# Redesigning a nanobody against an archaeal MoaD/ThiS family protein

The target, a MoaD/ThiS family protein from Archaea: MVSIRLFAGFREKIGAEKIEVSVPVEIRLEDFIRRLGSDYPEIGALIEKSRATIAVNHEIVGMDQIISDSDEIALFPPVSGG

The starting nanobody, numbered sequentially along its chain: QVQLQESGGGLVQAGGSLRVSCAASGRTSTIASVAWFRQAPGKEREFLAAMSFFGNTEYGDSVRGRFTISRDYAKNSVDLQLDGLRPEDTAVYYCAASLLFGLPVDEDEYDYWGQGTQVTVSS

Modelled complex:
């Protein structure tokens, strides 16, 4: 299970500070995000509405990064302001 | 580094159809959103359609219902089907790609651009 931390508007709209997403083995971040949007349509919609930033272990990485259930994913909005 | 290349432009009669394609190469796994814009001589670049990472779409008002954006996963390309073409659709059509998720509609939100393909619609 990969743990996803939800910040700011994500936390409010989803109603949770984190969610657990099942992944069978190592997975590309790209494929994980597609799976996340499929299994959690409300999170997918919010990622698109907010133009979310996705971090792996506190770093913003390329979507070809391999992740596993030992990694921590964070979703947060890209910029406040405007 | 992402390189975008458009193809499929040409001359077509009013009411006709064309399909333009956008092929991406390089570090394409960093692309989250893809869009099509166009620019006619003497006009500003106009948003036409966008496709999000999740396959959702958005269209400009002038082309909604006539143009269809789609993804070809086998060719790793994003195509724009142009139906019901009118002379005012004559323009250079540009493919653009962004690292941002969602459906950006402003050209400033796109980091990579192709060279463009000419579409000319005659009466």
């Amino acid at each position: 299970m990969v743990s996803i931390r939800l910040f700011a508007g994500f936390r409010e709209k989803i109603g949770a500070e984190k969610i657990e997403v099942s992944v069978p083995v190592e997975i590309r971040l790209e494929d994980f995000i597609r799976r996340l949007g499929s299994d959690y349509p409300e999170i997918g919609a919010l990622i698109e509405k907010s133009r979310a930033t996705i971090a792996v272990n506190h770093e913003i990485v390329g979507m070809d990064q391999i992740i596993s259930d030992s990694d921590e994913i964070a979703l947060f909005p890209p910029v406040s302001g405007g | 580094q992402v390189q975008l290349q458009e193809s499929g432009g040409g001359l077509v009669q009013a009411g006709g159809s064309l399909r333009v394609s956008c092929a991406a190469s390089g570090r394409t796994s960093t692309i989250a959103s893809v869009a099509w814009f166009r620019q006619a001589p003497g006009k500003e670049r106009e948003f036409l359609a966008a496709m999000s990472f999740f396959g959702n779409t958005e269209y400009g008002d002038s082309v909604r219902g006539r143009f269809t954006i789609s993804r070809d996963y086998a060719k790793n390309s994003v195509d724009l089907q142009l139906d019901g073409l009118r002379p005012e659709d004559t323009a250079v059509y540009y493919c653009a790609a962004s690292l941002l998720f969602g459906l950006p509609v402003d050209e400033d939100e796109y980091d990579y651009w192709g060279q463009g393909t000419q579409v000319t619609v005659s009466s």

Every structure and change in binding here came from computation, with nothing measured at the bench.

## The CDR loops and the target's helices

We began with Phe53 to Pro in the binder's CDR2, and predicted binding deteriorated. The ring had rested against the target's Glu30, Ile33, Arg34 and Met63, with a backbone hydrogen bond to Arg34. Proline offers less surface and constrains the backbone, and either could explain why this variant had no reliable placement.

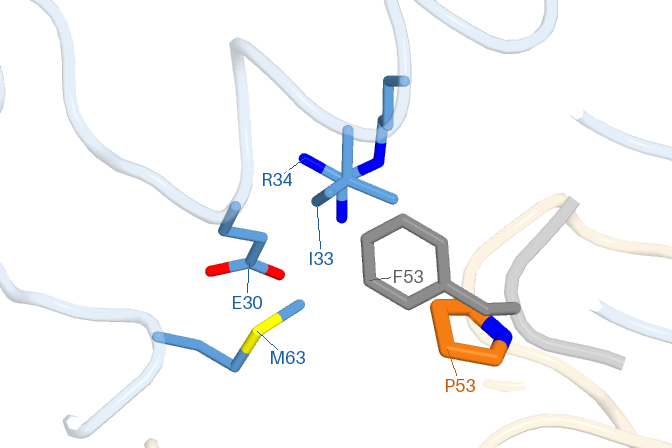
Phe53 to Pro by target Glu30, Ile33, Arg34 and Met63, with the old side chain gray, the new one orange and the target blue. Here and below, any dashes link polar atoms that lie close in one sampled model; the description keeps to bonds found in a majority of the models.

Next came Gly102 to His in CDR3, and expected affinity declined from the parent sequence, our best design so far. The glycine had only grazed the target's Glu48. With histidine the complex became uncertain, perhaps for lack of room.

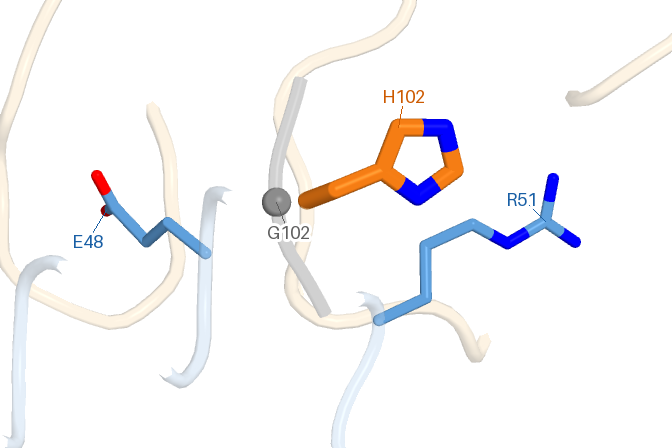
Gly102 to His near target Glu48 and Arg51.

The third trial combined Ser29 to Lys, Phe53 to Trp, Phe54 to Tyr and Phe101 to Tyr. Modelled affinity was lower. Ser29, in CDR1, had skimmed the target's Met63 and Asp64, while all three phenylalanines had gathered around its Ile33. No dependable arrangement emerged, and we could not blame any single swap.

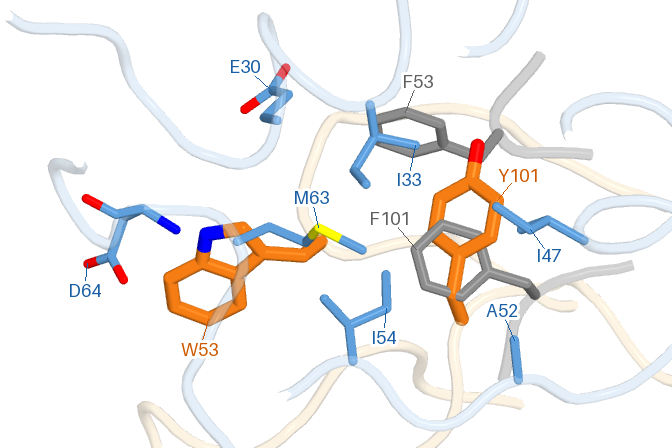
Phe101 to Tyr and Phe53 to Trp among target Ile33, Ile47, Ile54 and Met63.

Ser29 to Tyr left predicted binding about where it was. The tyrosine lay against the target's Gly62 and made a backbone hydrogen bond with Met63, while the binder's Ser98 and Phe101 gained hydrogen bonds to target Arg51. The extra contacts brought no clear benefit, so we kept the serine.

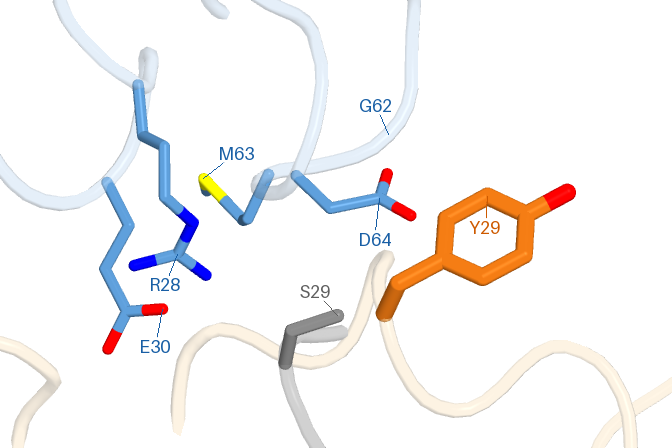
Ser29 to Tyr beside target Gly62, Met63 and Asp64.

Ser29 to Gly, Ala32 to Leu, Phe53 to Tyr and Phe101 to Leu together fell below the parent sequence in computed binding. The two CDR1 residues had only brushed the target's Met63, whereas both phenylalanines had made substantial contact with it and Ile33. The new interface was too uncertain to separate the swaps' effects.

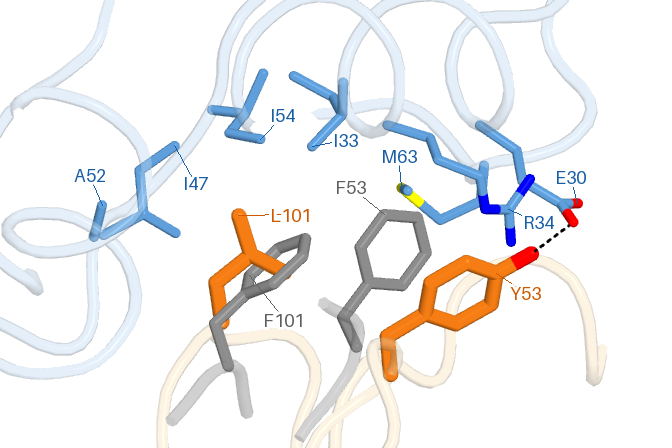
Phe101 to Leu and Phe53 to Tyr near target Ile33, Ile47, Ile54 and Met63.

With Gly102 to Tyr, the binder was predicted to engage the target less readily. A bulky ring replaced a residue that had scarcely reached target Glu48 and, as with histidine, no convincing complex resulted.

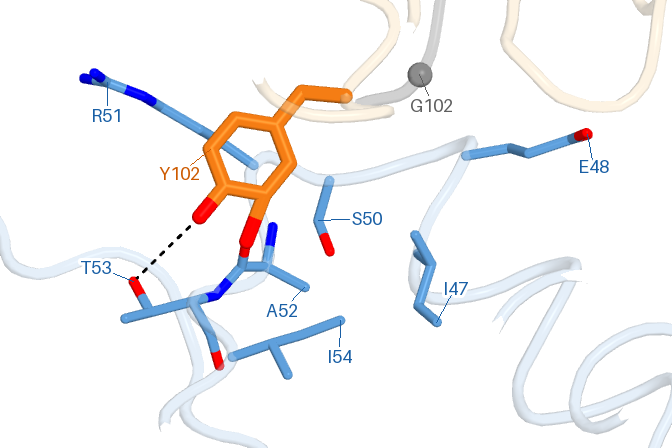
Gly102 to Tyr near target Ile47, Glu48 and Arg51.

## Around the target's Arg51 and Met63 loops

For Glu109 to Asp in CDR3, predicted binding improved. Both acids formed a salt bridge with the target's Arg51, so the contacts alone did not explain the gain. The shorter side chain may have held that bridge with less flexibility. This became the parent sequence.

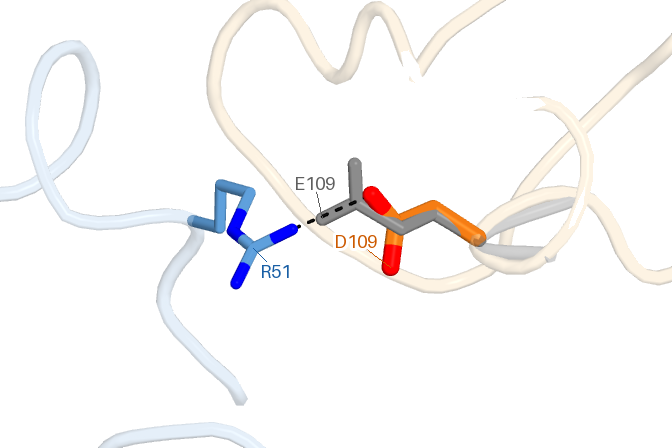
Glu109 to Asp at target Arg51, with the old binder laid onto the new pose.

Ala32 to Arg in CDR1 brought a steep decline in expected affinity. Alanine had just reached the target's Met63, and with arginine the binder could not be placed reliably. A long, charged side chain apparently did not suit the surroundings this parent provided.

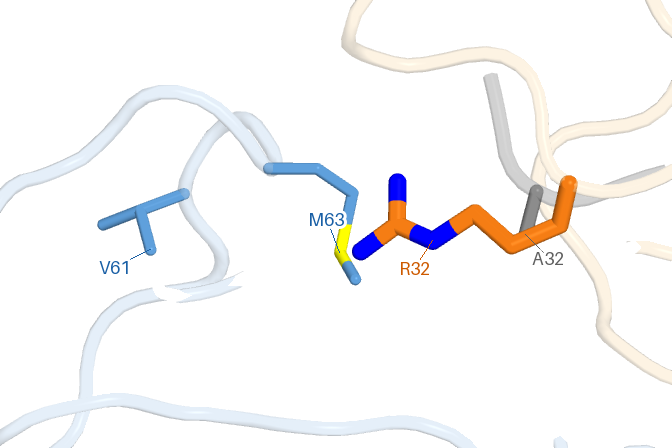
Ala32 to Arg near target Val61 and Met63.

With Asp109 to Asn, modelled affinity was lower. Asparagine has roughly aspartate's shape but no charge, so it cannot form the salt bridge to target Arg51. The complex became doubtful, suggesting that the negative charge mattered.

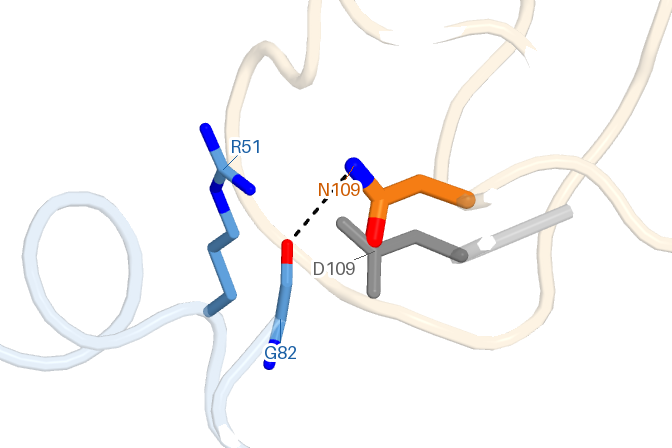
Asp109 to Asn near target Arg51.

Gly102 to Arg shifted predicted binding sharply for the worse. In this parent the glycine lightly touched the target's Ile47 and Glu48. Arginine might in principle have paired with that glutamate, but no trustworthy pose appeared.

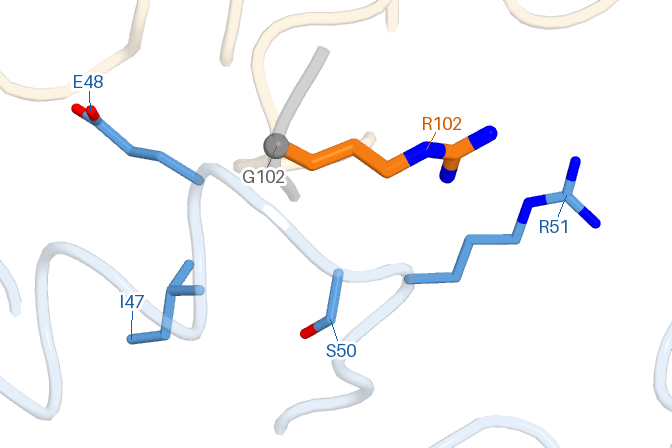
Gly102 to Arg beside target Ile47, Glu48, Ser50 and Arg51.

Gly102 to Leu landed far below the parent sequence in computed binding. A hydrophobic side chain near target Ile47 also left the pose unresolved, which pointed to size or backbone shape more than polarity.

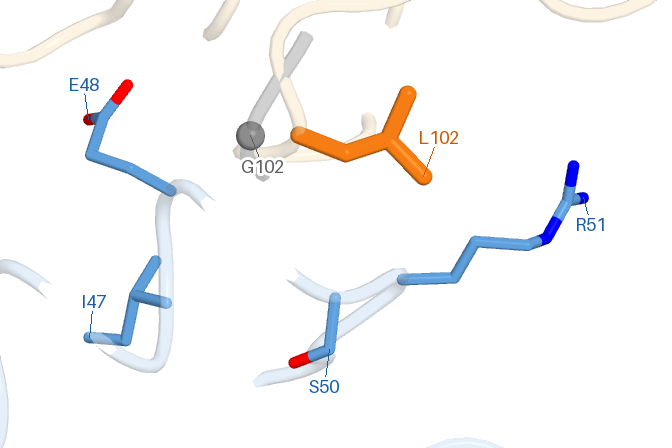
Gly102 to Leu beside target Ile47, Glu48, Ser50 and Arg51.

## The Glu48 region and CDR1

After Asn56 to Ser in CDR2, the binder was expected to bind more readily. Asparagine had both hydrogen-bonded to the target's Glu48 and pressed against it, and the smaller serine kept just the bond. In CDR3, Leu99 gained contact with target Ile60 and Pro104 with Arg51, while Phe101 lost Ile47. The smaller residue may have let the binder settle differently, and we carried it forward.

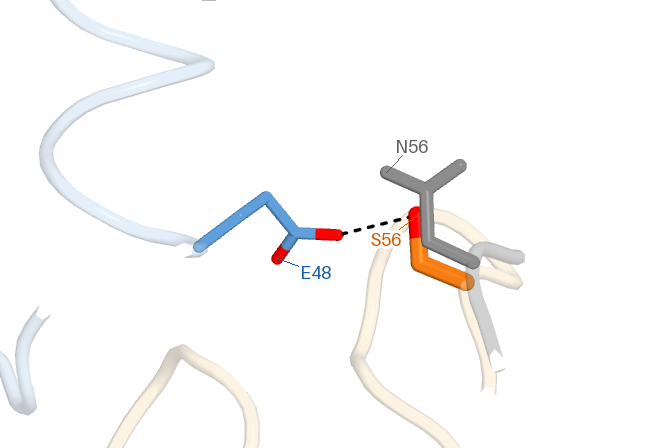
Asn56 to Ser at target Glu48.

For Phe54 to Tyr, predicted binding deteriorated greatly. The ring still met the target's Ile33, Gly37 and Glu48, the tyrosine added a hydrogen bond to the Ile33 backbone, and the binder's Phe101 regained Ile47. These contacts did not account for the loss.

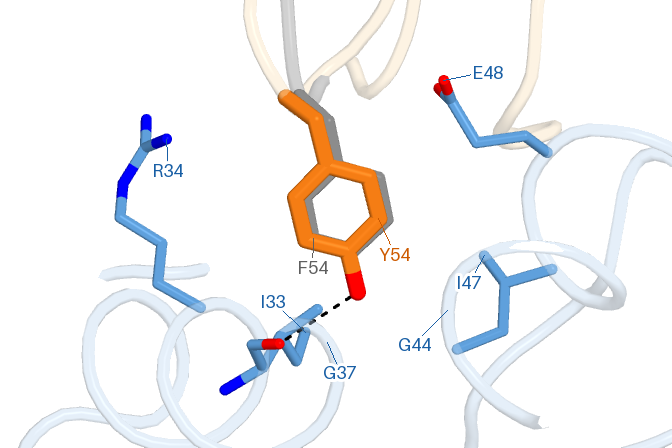
Phe54 to Tyr among target Ile33, Gly37, Ile47 and Glu48.

Ala32 to Arg, now alongside Ser56, gave a large drop in expected affinity. Once more, a faint contact with target Met63 gave way to an unreliable complex, so the change in CDR2 had evidently not been enough to accommodate arginine.

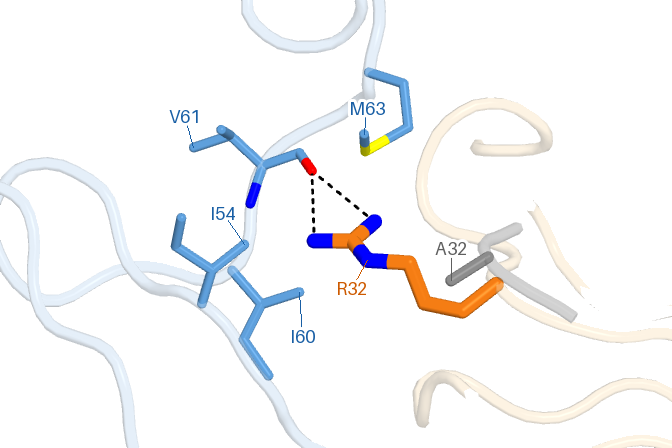
Ala32 to Arg near target Ile54, Ile60, Val61 and Met63.

With Ser56 to Asp, modelled affinity was much lower. Serine, like asparagine, could donate a hydrogen bond to target Glu48. Aspartate normally cannot, and it brings a like charge, so repulsion plausibly explained the failure to find a credible pose.

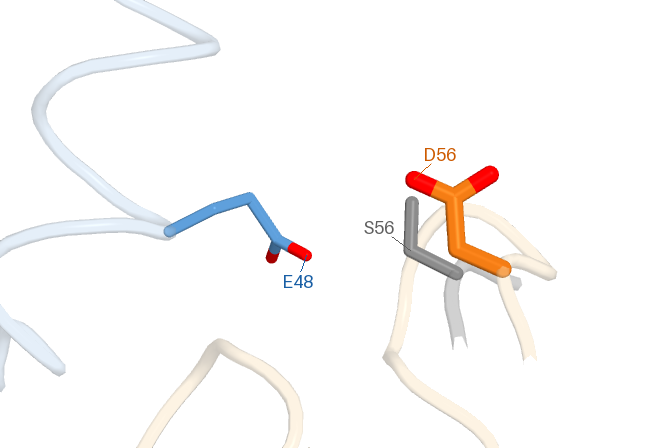
Ser56 to Asp near target Glu48.

Gly102 to Phe moved predicted binding strongly downward. The glycine had skirted the target's Ile47, Glu48 and Ser50, and the ring left the placement uncertain. Aromatic, aliphatic and charged replacements had now all lost, suggesting that the loop needed glycine's small size or backbone freedom.

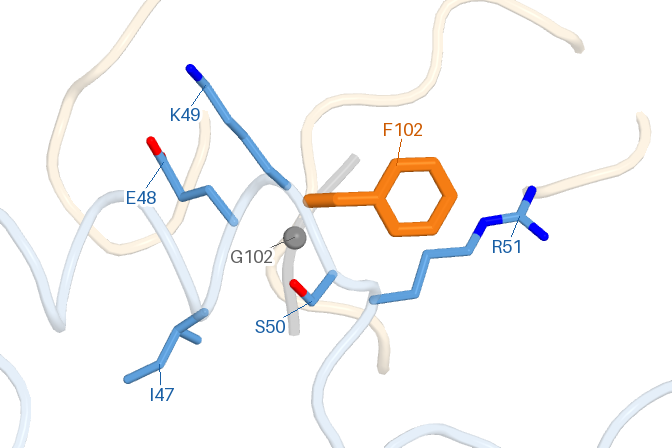
Gly102 to Phe beside target Ile47, Glu48, Ser50 and Arg51.

## The target's Thr53–Ile54 strand

Ala32 to Arg, Phe54 to Tyr, Phe101 to Leu and Pro104 to Gln together rose far above the parent sequence in computed binding, and all four were carried forward.

Where alanine had hardly met the target's Met63, Arg32 lay against it and hydrogen-bonded to Thr53 and the backbones of Ile54 and Val61. Tyr54 kept the old ring's contacts, added target Ile47 and bonded to the Ile33 backbone. Leu101 retained phenylalanine's contacts with target Ile33 and Ile54 and its backbone bond to Ala52, but traded side-chain contacts with Ala52 and Met63 for Ile47 and Thr53. Gln104 exchanged proline's contact with target Arg51 for a bond to the Ser50 backbone. Nearby, the binder's Leu99 and Leu103 gained backbone bonds to target Thr53 and Glu48, and Leu100 reached Ala52.

Arg32 and Tyr54 had each fared badly alone, so their effects seemed to depend on context. Perhaps the smaller Leu101 vacated space near target Met63 for the arginine, but no variant isolated any swap's share of the gain.

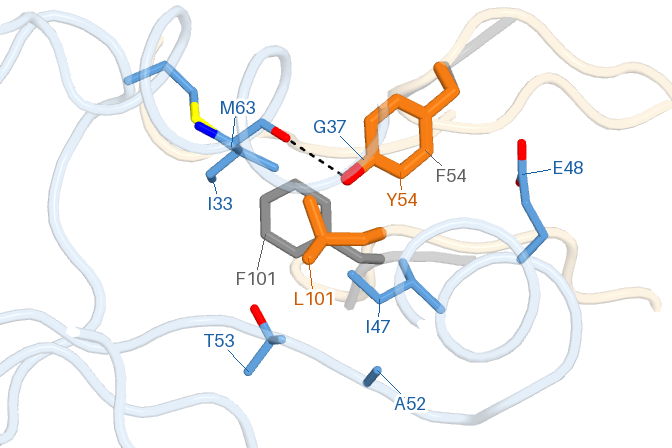
Phe101 to Leu and Phe54 to Tyr among target Ile33, Ile47, Glu48, Thr53 and Met63.

With Leu101 to Val, the binder was predicted to bind less readily. Valine kept target Ile47 and the backbone bond to Ala52 but lost Ile33, Thr53 and Ile54, and the binder's Arg32 lost its bond to Thr53. Valine was probably too short to fill this hydrophobic patch, so leucine stayed.

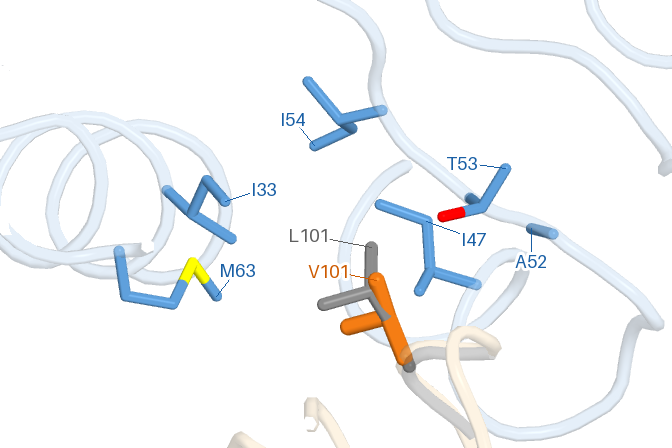
Leu101 to Val among target Ile33, Ile47, Ala52, Thr53 and Ile54.

## The whole interface

The best design overall carried Ala32 to Arg, Phe54 to Tyr, Asn56 to Ser, Phe101 to Leu, Pro104 to Gln and Glu109 to Asp. Its interface was modelled with confidence, and its predicted binding was far better than at the start.

Its sequence: QVQLQESGGGLVQAGGSLRVSCAASGRTSTIRSVAWFRQAPGKEREFLAAMSFYGSTEYGDSVRGRFTISRDYAKNSVDLQLDGLRPEDTAVYYCAASLLLGLQVDEDDYDYWGQGTQVTVSS

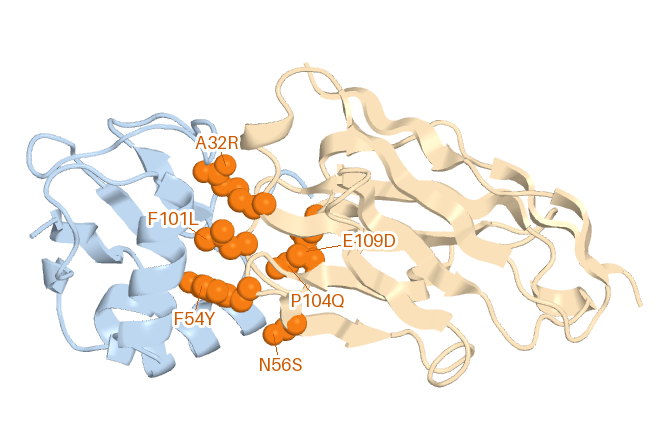
The final complex, with the target pale blue, the binder pale orange and the side chains that differ from the start as orange spheres.

So what did this target want? The predictions favored hydrophobic cover over its Ile33, Ile47, Ile54 and Met63, supplied by the binder's Phe53, Tyr54 and Leu101. Around that core they favored a small hydrogen-bond donor at binder position 56, joining Ser52 at target Glu48, and an acid at 109, preferably aspartate, facing target Arg51. CDR3 added backbone bonds to the target's Glu48, Ala52 and Thr53.

Arg32, reaching the target's strand, and Tyr54 were favored only as a set with Leu101 and Gln104. The predictions argued against proline at binder position 53, an acid at 56, shortening Leu101 to valine, removing the charge at 109, and every replacement tried for Gly102.